Q: The target is a flavodoxin-like domain-containing protein from Coriobacteriia.

Target sequence: MSDDADANQVALEAQGACAADTVLVGFWCDKGACTPSVAALLSALHGKRVFLFGTCGFGADQSYYQQIINRVTSNLAEDAELVGWAMCQGKMGPAVKQRYEAMLEQDPDNVRFKMLLDNWVAAKDHPTKEDLDNMAAAAKKAVLGE

Starting minibinder: LNLIIYFESGDKIKWNYLKGKEVKDDEYKKLKAKDGMGLVFFLKDNKLYVAEYDYEKGKPEKVVKVDLSDYQ

A: All structures and binding effects here come from computation rather than measurement.

Q: What do the binder mutations L39V, V50I and V64T do?

A: Predicted binding is much weaker, with no reliable pose. L39 had rested against target F53, T55, P127, L132 and M135, and both valines also touched L132. Reshaping this largely nonpolar cluster may spoil its fit, though no single mutation can be blamed.

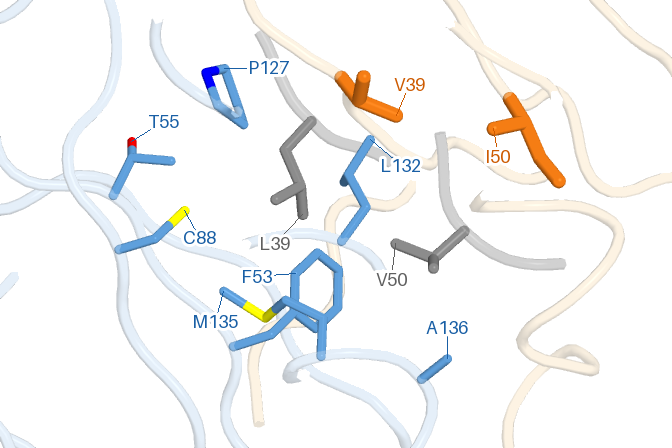
L39V and V50I overlaid on the earlier pose near target F53, L132 and M135, with old side chains gray, new ones orange and target residues blue. The close-ups each come from a single predicted structure, whose polar contacts are dashed; the description keeps to bonds found in a majority of the models.

Q: And L39A, E52K and V66L?

A: They are expected to reduce affinity sharply, and the binder's placement becomes uncertain. Alanine removes most of L39's packing surface, E52K reverses a charge paired with target K91, and V66L enlarges a residue lying against target A136, A139 and K140.

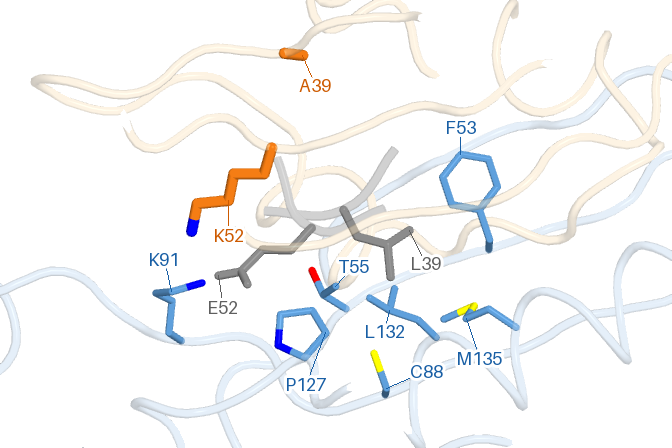
L39A and E52K overlaid on the earlier pose near target F53, K91 and M135.

Q: What about I4P, Y6F and E52A?

A: This mutant is predicted to stabilize the complex and becomes the running best. P4 loses a backbone hydrogen bond to target T22 but keeps the one to L24, and touches C18, A20 and V23. F6 retains its backbone bonds and adds target V10, A14 and V25 to its neighbours, while A52 gives up the salt bridge to target K91. Better nonpolar packing may outweigh the lost bonds, but the three mutations share the credit.

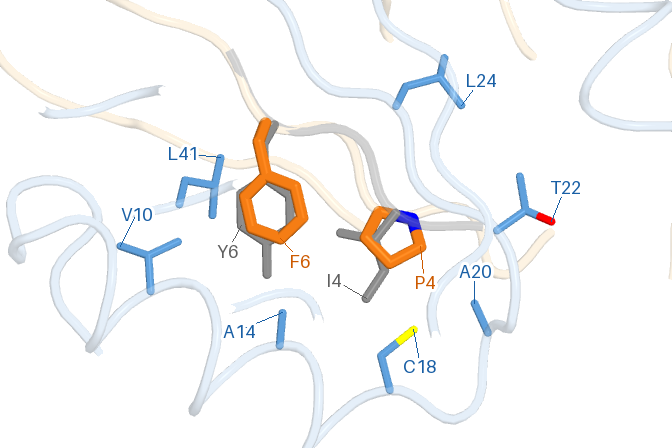
Y6F and I4P beside target V10, A14, C18, A20 and L24.

Q: How do A51I, Y55F and E61M fare on that background?

A: Predicted binding is far weaker, and the pose shifts. Without its hydroxyl, binder residue 55 loses its hydrogen bond to the target's G93 backbone and has no lasting contact. I51 still only grazes target L132, and M61 drifts from it. The missing hydroxyl is a plausible cause.

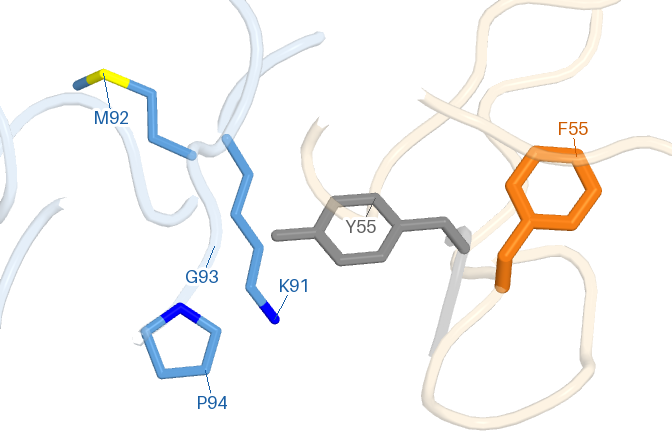
Y55F near target K91, M92, G93 and P94.

Q: What does F41A do alone?

A: It is expected to enhance affinity, so it joins the running best. F41 touched target L24, F51, F53, M135 and A139, whereas alanine keeps only F53. The binder resettles, bringing P4 and F6 against target A17, and F7 against target G26. Perhaps the large ring obstructed a better overall fit.

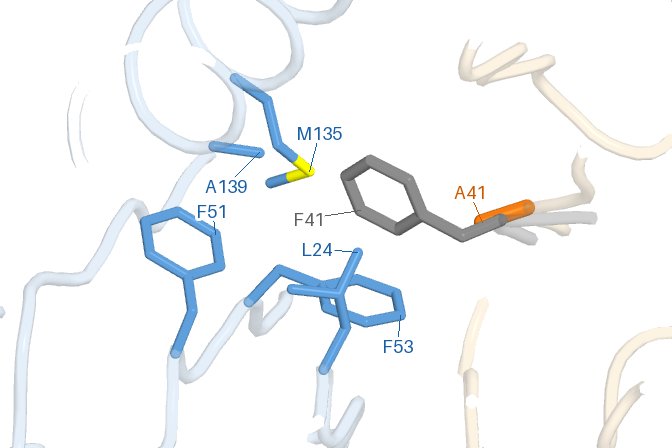
F41A beside target L24, F51, F53, M135 and A139.

Q: And D54E?

A: It is predicted to destabilize the complex greatly. The longer side chain forms a salt bridge with target K91, which aspartate only brushed. But the binder moves, losing those contacts with target A17 and G26. The charge pair may come at the expense of the fit elsewhere.

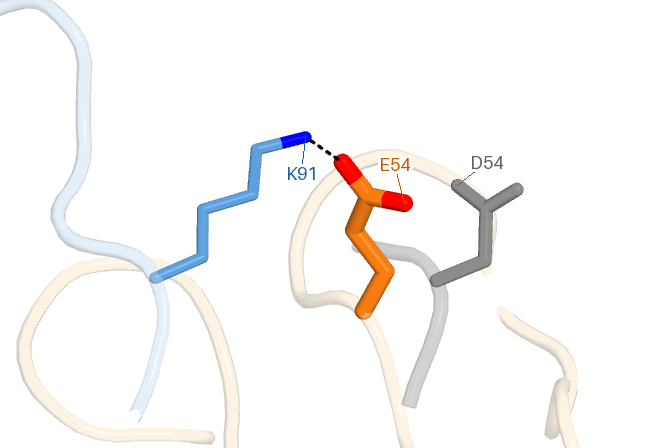
D54E beside target K91.

Q: What happens with K14Y, A41P and G58K?

A: Predicted binding falls steeply, leaving no dependable pose. Binder K14 and G58 had no persistent target contacts, while A41 touched target F53. Proline lacks a backbone NH and could disrupt the strand around position 41, though this mutant doesn't isolate it.

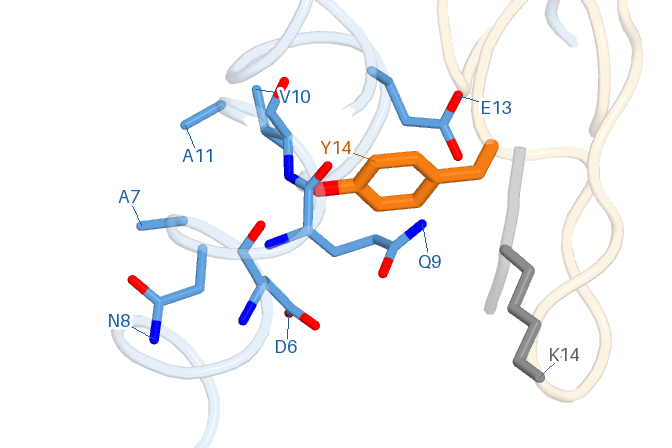
K14Y overlaid on the earlier pose near target D6, Q9, V10 and E13.

Q: And I5A, Y55F and L68Q?

A: A large loss of affinity is expected, and the pose is unresolved. I5 lay against target L24 and F53, Y55 along the target's K91 to P94 stretch, and L68 against target K140. Trimming I5 probably sacrifices nonpolar packing. Y55F has again accompanied a loss, but never on its own.

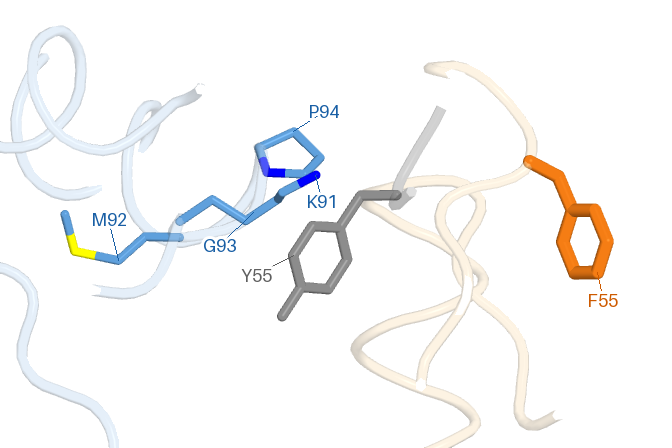
Y55F overlaid on the earlier pose near target K91, M92, G93 and P94.

Q: What about F7A?

A: Predicted binding is much weaker. The ring covered target G26 and F53, which alanine scarcely reaches. Binder D35 also leaves target G93 and A95, and new contacts elsewhere don't compensate. Since glycine has no side chain, the surface at G26 may need a bulky partner.

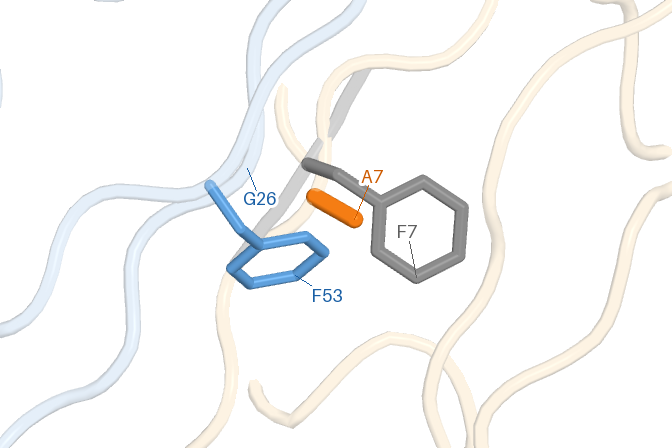
F7A beside target G26 and F53.

Q: How do G36L, K62Y and V66W turn out?

A: They are predicted to destabilize the complex severely, with no clear docking position. G36 sat close to target W28, T55 and K91, where leucine may not fit. K62 hydrogen-bonded to the backbone of target D125 and P127, and tryptophan adds considerable bulk where V66 met target A136 and K140.

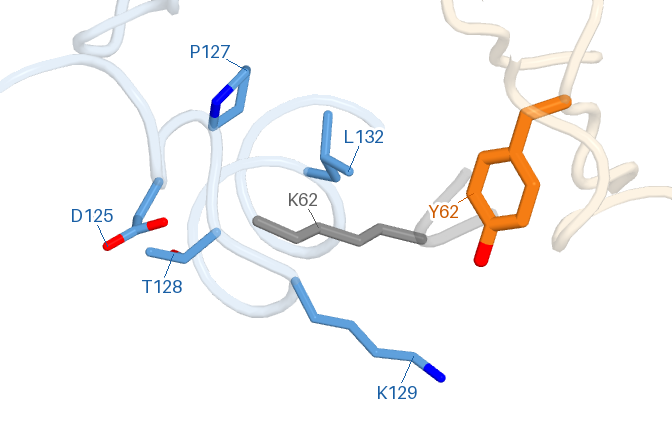
K62Y overlaid on the earlier pose near target D125, P127 and L132.

Q: And G36E, L48K and V64H?

A: Affinity is expected to drop sharply, and no pose can be trusted. Binder position 36 again gains a side chain, possibly without room for it. L48K puts a charge where leucine met target L24, and V64H adds a polar ring beside target K129, L132 and D133. Any of them could contribute.

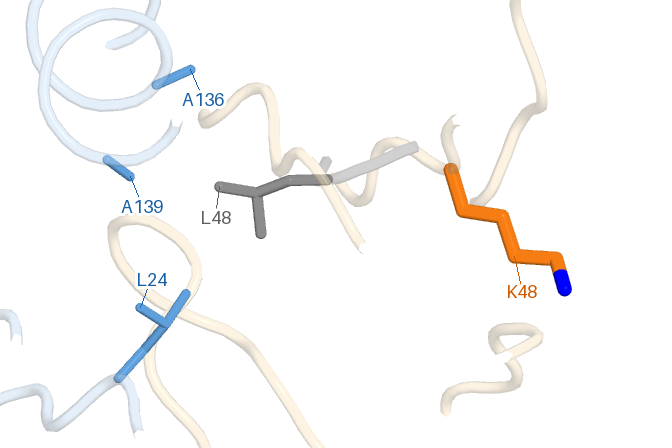
L48K overlaid on the earlier pose near target L24, A136 and A139.

Q: What do E8A, L39D and L48H do?

A: Predicted binding is far weaker, without a settled pose. Alanine cannot make E8's hydrogen bonds to target W28 and T35. Aspartate brings a charge toward target F53 and M135, and histidine brings polarity toward target L24, both likely poor matches for nonpolar surfaces.

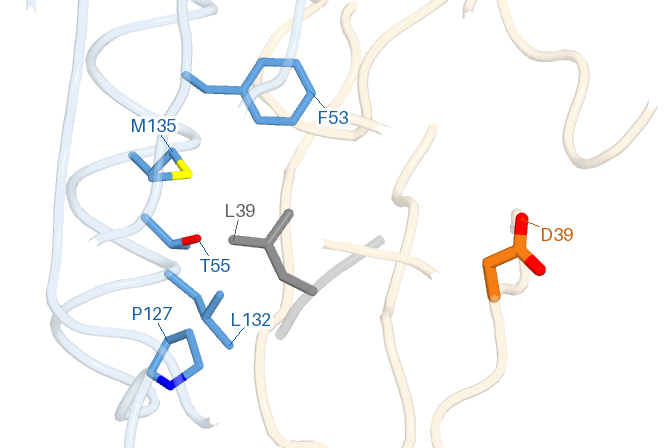
L39D overlaid on the earlier pose near target F53, T55, P127 and M135.

Q: What about E8S, D35A and E61L?

A: The complex is predicted to be much less stable, its arrangement uncertain. Serine may be too short to replace E8 at target W28 and T35. The other mutations remove D35's hydrogen bonds to the backbone of target G93 and A95, and E61's salt bridge to target K91. Their separate costs are unknown.

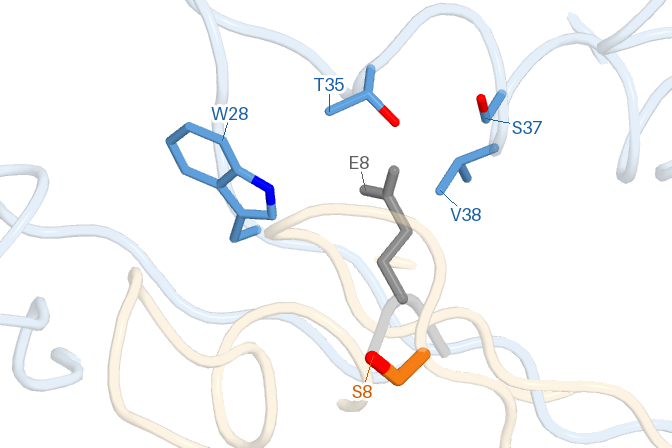
E8S overlaid on the earlier pose near target W28, T35 and V38.

Q: And D70F?

A: It is expected to reduce affinity greatly. Aspartate only skimmed target L144, and phenylalanine finds no stable partner. The pose shifts, pulling binder F7 off target G26 and binder D35 off target G93 and A95. The local contacts don't explain why.

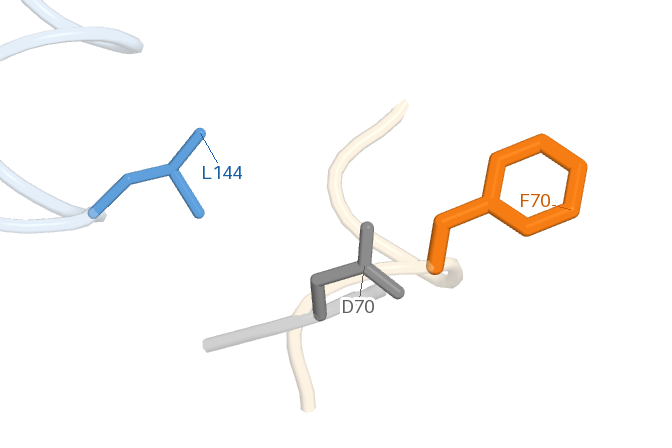
D70F near target L144.

Q: What does N2V do?

A: Predicted binding is much weaker, and the binder has no well-defined position. N2 merely rested against target A20, which doesn't account for so large an effect. Asparagine may suit the shape of this binder loop better than a branched, nonpolar residue.

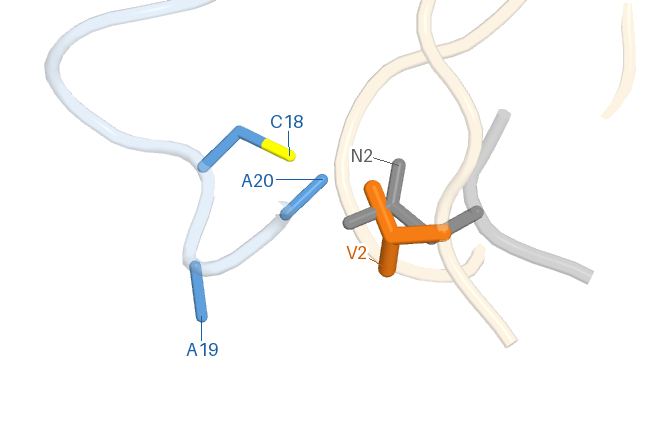
N2V near target C18, A19 and A20.

Q: And G38Q?

A: It is predicted to destabilize the complex substantially. Glycine lightly touched target K91 and P127, while glutamine holds no contact. Binder F7 loses target G26, and binder D35 loses target G93 and A95. Glycine may permit a loop shape that positions these residues.

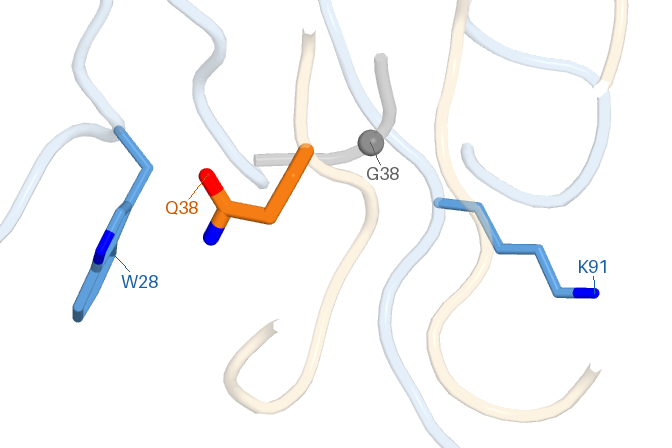
G38Q near target W28 and K91.

Q: How do N2L, E8L and L68I fare?

A: A steep fall in affinity is expected, with no credible pose. Binder N2, beside target A20, again becomes nonpolar. Leucine cannot supply E8's hydrogen bonds to target W28 and T35, and L68I changes the shape presented to target K140. The effects can't be separated.

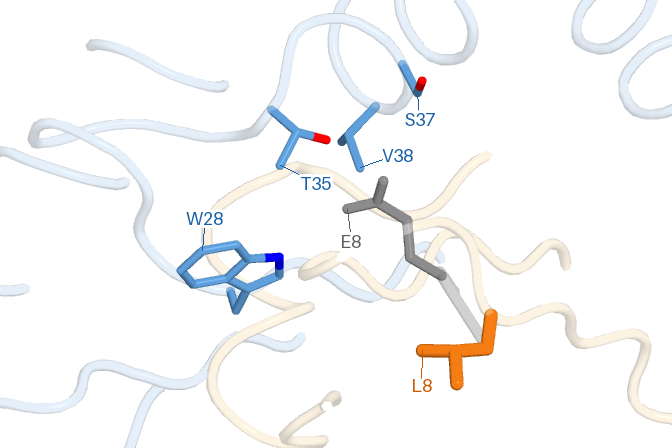
E8L overlaid on the earlier pose near target W28, T35 and V38.

Q: Which design is best overall?

A: The one carrying I4P, Y6F, E52A and F41A. Its predicted binding is far stronger than the starting design's, and its interface is modelled with confidence.

Final sequence: LNLPIFFESGDKIKWNYLKGKEVKDDEYKKLKAKDGMGLVAFLKDNKLYVAAYDYEKGKPEKVVKVDLSDYQ

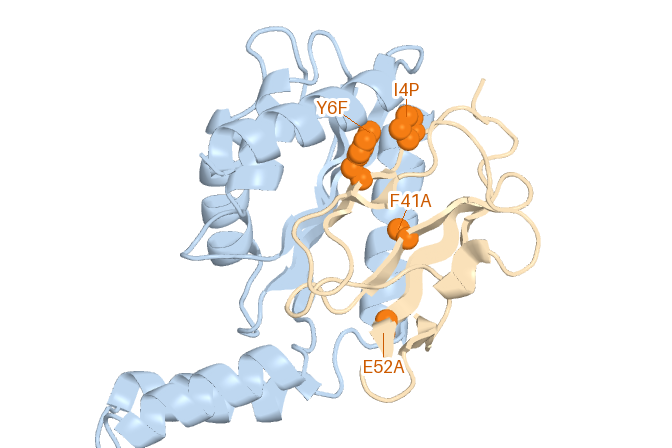
The final complex, with the target pale blue, the binder pale orange and side chains that differ from the start as orange spheres.

Q: What does this target want from a binder?

A: The predictions favor backbone pairing of binder positions 4 and 6 with target L24 and G26, surrounded by nonpolar side chains at 3 to 7, including a large ring at 7. Binder M37, L39, L48, V50 and V64 extend the packing across target L24, F53, L132 and M135, while position 41 does better with alanine than phenylalanine.

Around that core, the predictions favor polar partners: binder E8 for target W28 and T35, D35 for the target's G93 and A95 backbone, E61 for target K91, and K62 for the target's D125 and P127 backbone, with Y55 lying along target K91 to P94. Most of these preferences rest on combined mutations, so they are tentative.

Single mutations argue for keeping binder N2, F7, G38, D54 and D70. Combined ones caution against a side chain at 36, proline at 41, and charges at 39 or 48. Above all, avoid adding bulk or a salt bridge at the expense of the overall fit.